How does a small protein hold on to a surface where acidic side chains, small nonpolar residues and exposed backbone lie side by side? Each calls for different chemistry, and any polar group stripped of water needs a new partner. That was the problem posed by this site on the cation-transporting ATPase PacS from Moraxella.

The target sequence, possibly a single domain, was: MSVETLTLKVYGMTCEGCETSVINAVSELAGVQDVEVNRPLEQAVVTYDDEVLDKIQIINAVESAGFSTT

The starting design, a 91-residue minibinder, was: HEIERYVRMIAAARSHEERRRLAVGLRRAVRREFERRVRGMSEREARRVFRRFAAEFRGYVDPIESREVRRFILMHFYMAAGEVLKEIRAR

Backbone model:
Amino acid sequence: MSVETLTLKVYGMTCEGCETSVINAVSELAGVQDVEVNRPLEQAVVTYDDEVLDKIQIINAVESAGFSTT
Amino acid sequence: HEIERYVRMIAAARSHEERRRLAVGLRRAVRREFERRVRGMSEREARRVFRRFAAEFRGYVDPIESREVRRFILMHFYMAAGEVLKEIRAR
Repeated sequence: MSVETLTLKVYGMTCEGCETSVINAVSELAGVQDVEVNRPLEQAVVTYDDEVLDKIQIINAVESAGFSTT
Repeated sequence: HEIERYVRMIAAARSHEERRRLAVGLRRAVRREFERRVRGMSEREARRVFRRFAAEFRGYVDPIESREVRRFILMHFYMAAGEVLKEIRAR
């Protein structure tokens, strides 16, 4: 339907608490259904409702938390 | 089915002001039901329940023709359920 998956490269996750920081930042966005972060792979996989949330908002949330997506 | 009734009332509303008023009721109903479903769960468990609850909720919303009305209803759902998850995370 309108549920999409966004896979992001996430740089700067140099500590174990960094995964939690990304999870928290993304999960606070209305429309996010799930987020999985894999620090060794430098990756976040976000399941979201694209009728409510734009992928750019997700990218901005990750960057605002202190991590680079590019 | 209190949540479904609110969705139907919002879809039938003739004004945005009426929709906003009904949205308060929707958020309360969503919060009550989601809290009930996730009582005693970890955040990980609650996120799994949330995905199923969201899929169920979309069943009420998908038949609505207006994208603007669907988006309005969905935003209030995610706001209410998201507050419950945030509270669980803060424990």

All structures and changes in binding came from computational prediction, and none was measured in the lab.

The binder faced the target with its third and fourth helices. The third reached the target's strand residues Gln33 and Asp34, while the fourth lay across loops bearing Ala30, Gly31, Glu51 and Val52. Each candidate was made from the best design so far, the incumbent, and compared with it.

The first candidate, with lysine in place of Arg71, was set against the incumbent, and its predicted binding was indistinguishable. On the binder's fourth helix, arginine had rested against the target's Glu51 and hydrogen-bonded to its backbone. Lysine only grazed Glu51 and Val52, so that bond seemed dispensable. The incumbent stayed.

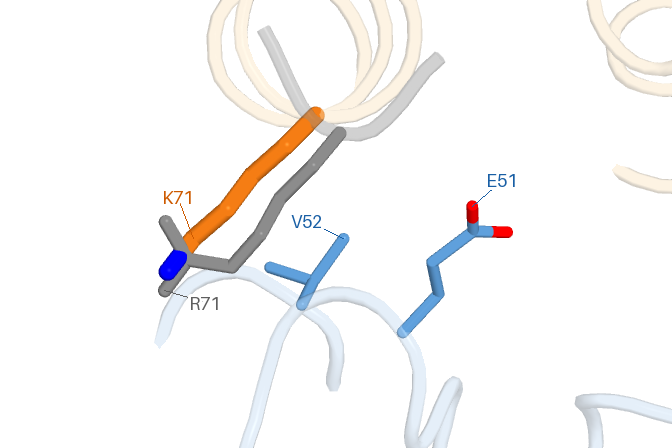
Lysine in place of Arg71 near Glu51 and Val52, with the old side chain in gray, the new one in orange and target residues in blue. Only one of the repeated predictions is pictured each time, with dashes for its possible hydrogen bonds; the text follows the consensus of the predictions, so the two can differ.

With lysine in place of Tyr78, predicted affinity declined steeply. This tyrosine, also on the fourth helix, had lain against the target's Ala30, Gly31, Asp49 and Val52 and hydrogen-bonded to Gln33 and Asp49. The lysine candidate had no reliable pose, perhaps because a flexible, charged chain could not replace a flat ring. It was dropped.

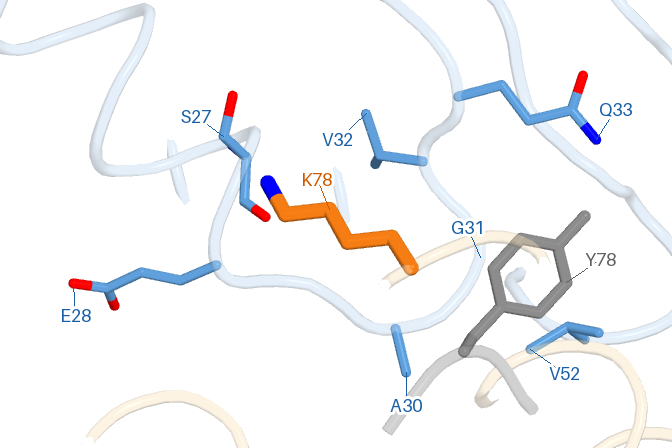
Lysine in place of Tyr78, with the target's Ala30, Gly31, Gln33 and Val52 among the residues drawn.

With methionine in place of Arg67, the target was expected to be bound about as well as by the incumbent. Both side chains merely brushed the target's Glu51 from the fourth helix, suggesting that this peripheral charge mattered little. Arginine remained.

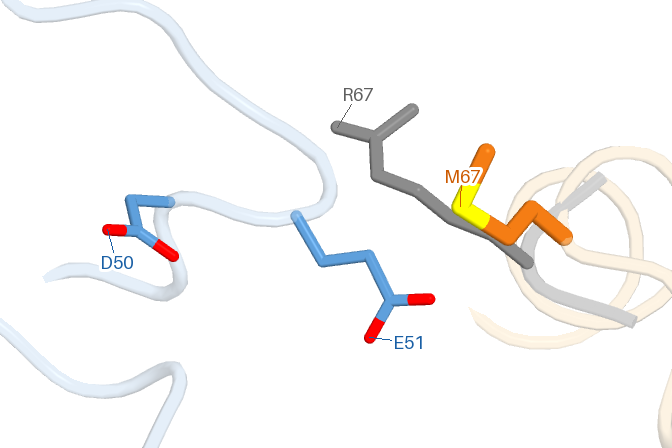
Methionine in place of Arg67, near the target's Asp50 and Glu51.

A candidate with valine in place of Met75 and glutamine in place of Tyr78 proved far inferior in modelled binding. Methionine had covered the target's Ala30 and Val52 beside the tyrosine ring, and with both side chains made smaller, no dependable pose emerged. The blame could not be divided between the edits, and neither was kept.

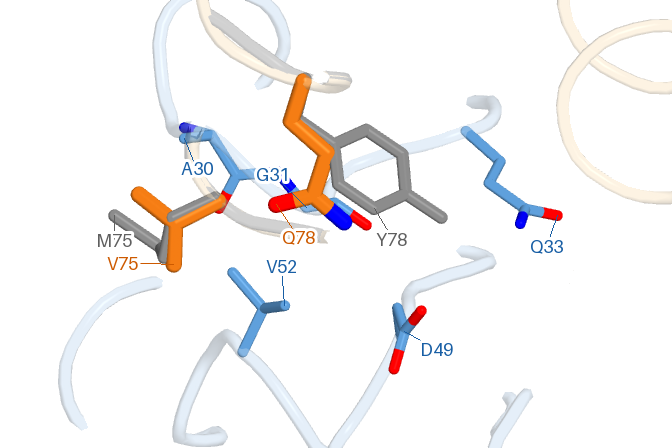
Valine in place of Met75 and glutamine in place of Tyr78, laid onto the earlier design's pose near the target's Ala30, Gly31, Gln33, Asp49 and Val52.

For arginine in place of Tyr78, computed affinity fell sharply. Arginine has a flat end and could in principle pair with the target's Asp49, yet the candidate could not be placed with confidence. Positive charge was apparently no substitute for the ring's fit, and tyrosine stayed.

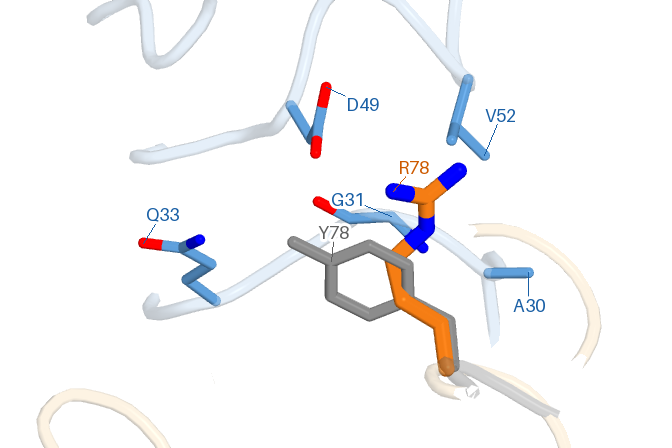
Arginine in place of Tyr78, laid onto the earlier design's pose beside the target's Ala30, Gly31, Gln33, Asp49 and Val52.

Glutamate in place of Asp62 left the target bound about as well as before, by prediction. Neither acid made steady contact from the third helix. The binder's nearby Arg58 lost its hydrogen bond to the target's Ser2 and its salt bridges to Asp49 and Glu51, evidently at little net cost. The edit was not adopted.

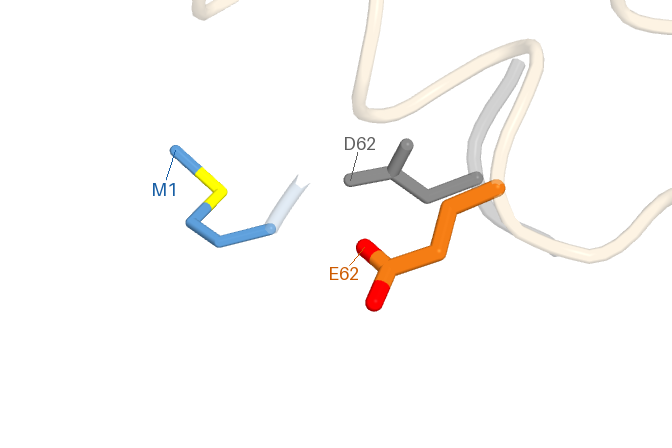
Glutamate in place of Asp62, with the target's Met1.

Next came lysine in place of Arg47 together with leucine in place of Met75, and predicted binding was superior to the incumbent's. On the third helix, lysine kept arginine's salt bridge to the target's Asp34, settled against that residue and added a hydrogen bond to the backbone of Val35. Leucine retained methionine's contact with Val52 but let go of Ala30. Either the closer fit at the strand or the less flexible nonpolar side chain might have helped. Both edits entered the new incumbent.

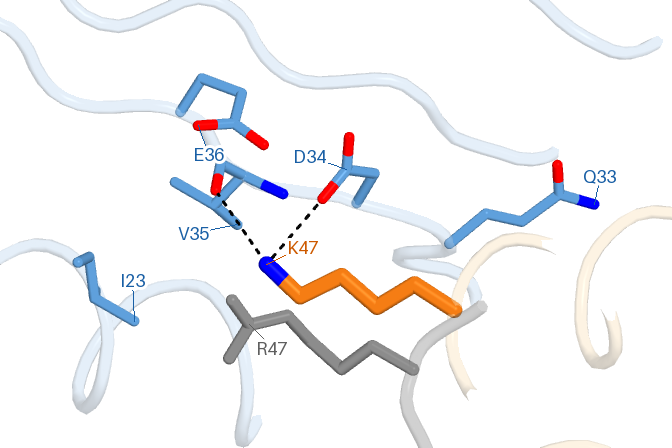
Lysine in place of Arg47, near the target's Gln33, Asp34, Val35 and Glu36.

With glutamate in place of Arg51, modelled affinity declined. In the incumbent, this third-helix arginine leaned on the target's Gln33, and the glutamate candidate gave no trustworthy pose. An acid so near the target's Asp34 was plausibly repelled. Arginine was retained.

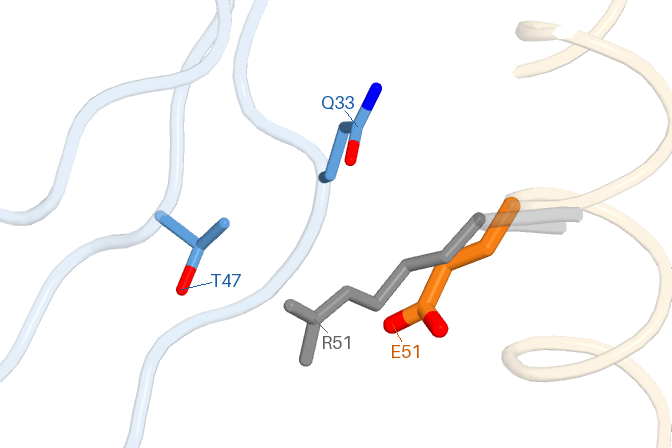
Glutamate in place of Arg51, with the target's Gln33 and Thr47.

Given tyrosine in place of Phe50, the binder was predicted to hold the target about as well as the incumbent did. The ring, on the third helix, still rested on the target's Gln33, and the added hydroxyl hydrogen-bonded to the backbone of Val32. That bond may only have repaid the cost of shedding water. Phenylalanine stayed.

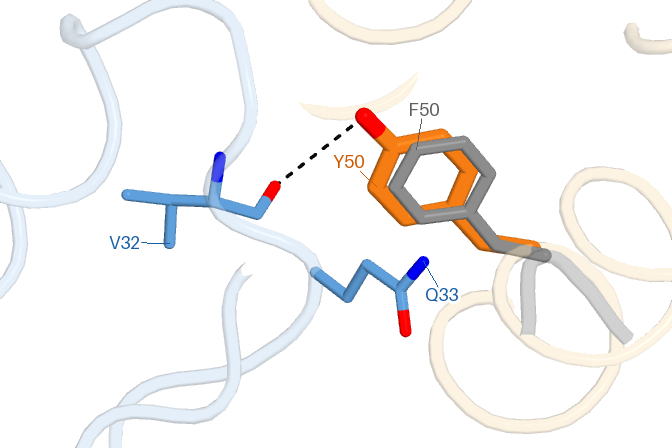
Tyrosine in place of Phe50, beside the target's Val32 and Gln33.

Set against the incumbent, lysine in place of Leu74 was far superior in computed binding. Leucine, on the fourth helix, had pressed against the target's Glu51 and Val52 with nothing to offer the acid. Lysine preserved that packing and extended it to Asp49, while its amino group formed salt bridges with Asp49 and Glu51 and a hydrogen bond with Ser2. A hydrocarbon stem with a positive tip seemed to suit both characters of this patch.

The binder's other side chains rearranged as well. Arg58 left those same acids for the target's Val3 and Gln33, Arg51 came to rest on Asp34, and Lys47 lost its salt bridge there. This candidate became the incumbent.

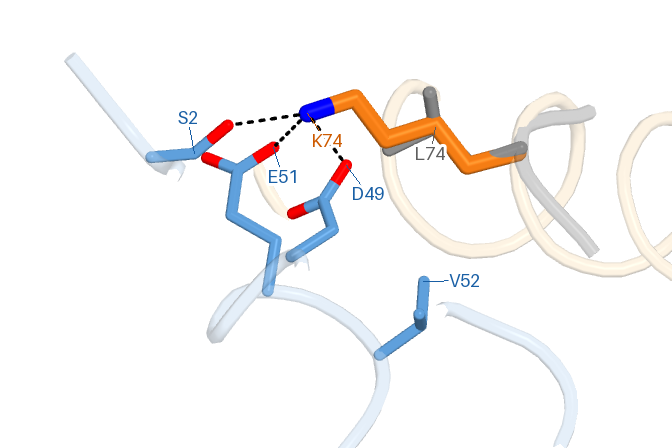
Lysine in place of Leu74, among the target's Ser2, Asp49, Glu51 and Val52.

For arginine in place of Leu75, predicted affinity dropped a long way. Leucine had sat against the target's Val52, which arginine scarcely reached, and a regained hydrogen bond from the binder's Tyr78 to Gln33 did not compensate. This spot probably needed nonpolar cover, so leucine was kept.

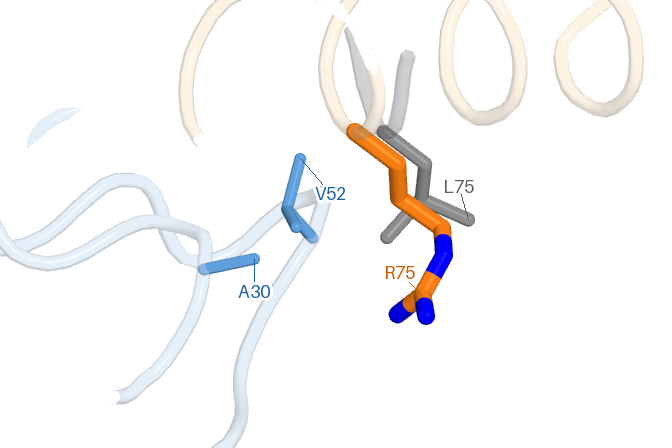
Arginine in place of Leu75, near the target's Ala30 and Val52.

With tyrosine in place of Gly82, the target was expected to be bound far worse than by the incumbent. Glycine had made no steady contact from the fourth helix. Tyrosine lay against the target's Leu29 and Ala30 and hydrogen-bonded to the backbone of Leu29, Gly31 and Val32. At the target's Gln33, the binder's Tyr78 gained a hydrogen bond while Arg51 lost its packing. The added contacts did not explain the result, though the bulky ring may have disturbed how the helices sat. The edit was discarded.

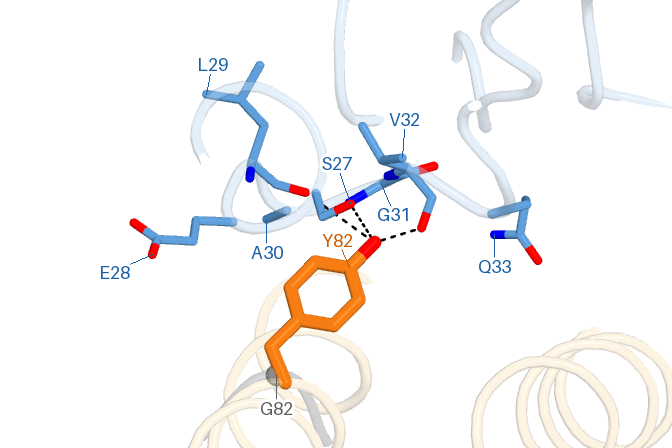
Tyrosine in place of Gly82, beside the target's stretch from Ser27 to Gln33.

The candidate with lysine in place of Leu85 was far inferior to the incumbent in predicted binding. Leucine, farther along the fourth helix, had no steady target contact, and lysine only skimmed Ser27 and Val32. The binder's Tyr78 traded its hydrogen bond to Asp49 for one to Gln33, and Arg51 slipped off Gln33. The harm may have been indirect, through the binder's own packing. Leucine remained.

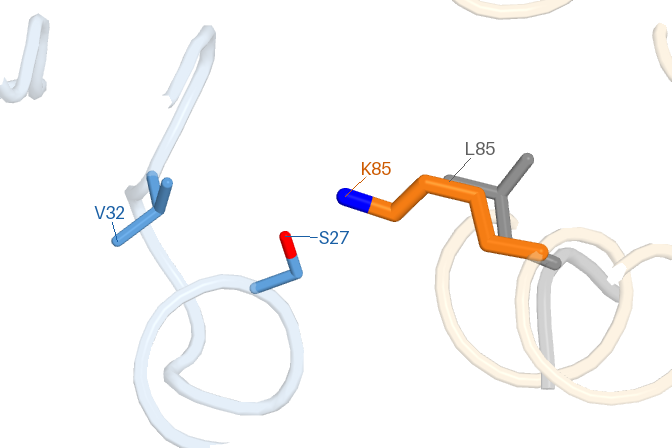
Lysine in place of Leu85, near the target's Ser27 and Val32.

For histidine in place of Tyr78, computed affinity declined heavily. The incumbent's tyrosine covered the target's Ala30, Gly31 and Val52 and hydrogen-bonded to Asp49, whereas histidine yielded no credible pose. Together with the earlier replacements, this suggested that the site wanted tyrosine's particular size and reach, which a smaller, more polar ring lacked. Tyrosine stayed.

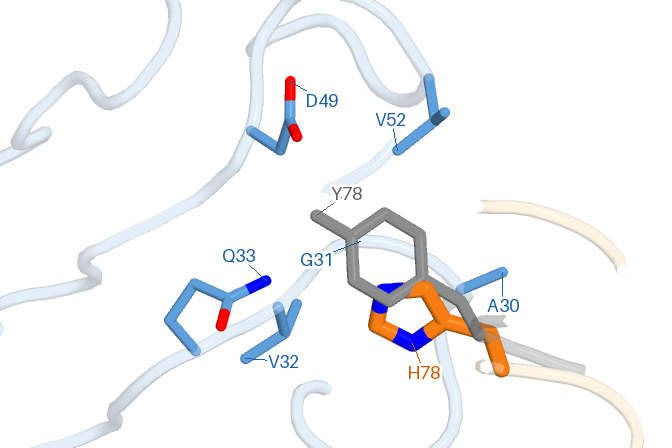
Histidine in place of Tyr78, with the target's Ala30 to Gln33, Asp49 and Val52.

With glutamate in place of Arg20, the target was predicted to be bound better than by the incumbent. This position lay on the binder's second helix, and neither side chain made steady contact with the target, so the contacts offered no explanation. The edit was carried into the new incumbent.

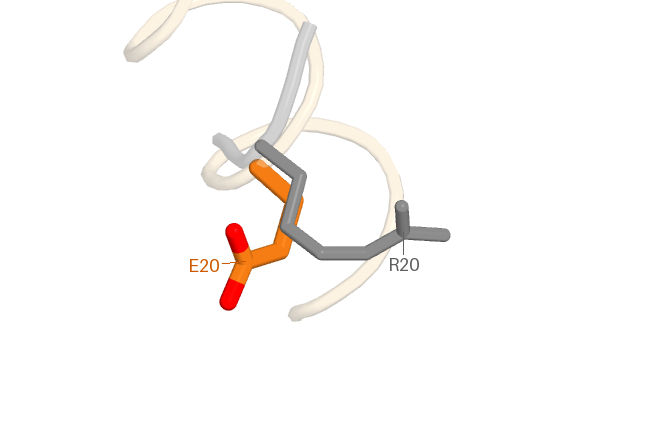
Glutamate in place of Arg20, with no target residue close enough to be drawn.

A candidate combining arginine in place of Leu75 with lysine in place of Leu85 was far inferior in modelled binding. Arginine lost leucine's hold on the target's Val52, and lysine again only skimmed Ser27 and Val32. The binder's Lys86 gained contact with Glu28, but Arg51 no longer rested on Gln33, nor Lys74 on Glu51, and Tyr78 lost its bond to Asp49. Each edit had already fared badly alone, and neither was kept.

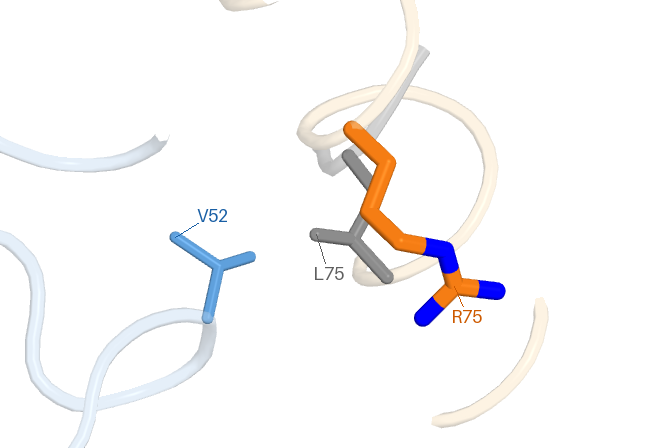
Arginine in place of Leu75, with the target's Val52.

The best design overall therefore carried glutamate in place of Arg20, lysine in place of Arg47, lysine in place of Leu74 and leucine in place of Met75. It had a confidently modelled interface and was predicted to bind far better than the starting design.

Its sequence was: HEIERYVRMIAAARSHEERERLAVGLRRAVRREFERRVRGMSEREAKRVFRRFAAEFRGYVDPIESREVRRFIKLHFYMAAGEVLKEIRAR

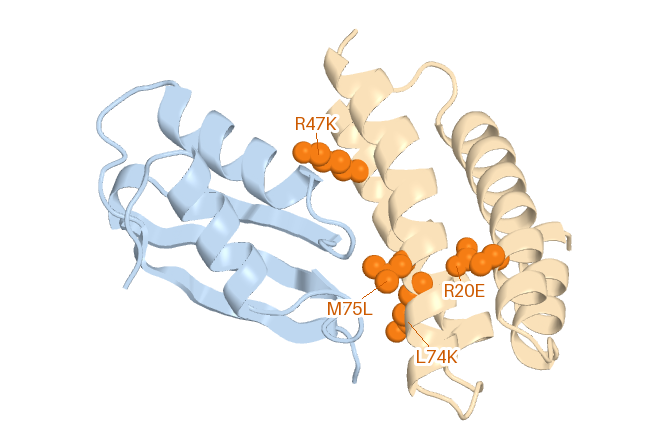
The whole final complex, with the target in pale blue, the binder in pale orange and the side chains that differ from the start as orange spheres.

What did this target want from a binder? The predictions favored a core on the fourth helix: tyrosine at position 78, covering the target's Ala30, Gly31 and Val52 and bonding to Asp49; a nonpolar leucine or methionine at 75, against Val52; and lysine at 74, pairing with Asp49 and Glu51. On the third helix, they favored arginine at 51, beside the target's Gln33 and Asp34, and accepted either phenylalanine or tyrosine at 50. Around this core, the binder's Arg58 met Val3 and Gln33, Arg70 paired with Glu51 and Arg89 with Glu28, though none was edited. Positions 62, 67 and 71 tolerated the edits tried, and glutamate was favored at 20 for reasons unknown.

The predictions argued against replacing Tyr78 with lysine, arginine or histidine, and against an acid at 51, a bulky ring at 82, arginine at 75 or lysine at 85. On this acidic surface, they rewarded added positive charge where it reached the target's carboxylates and preserved the packing beneath.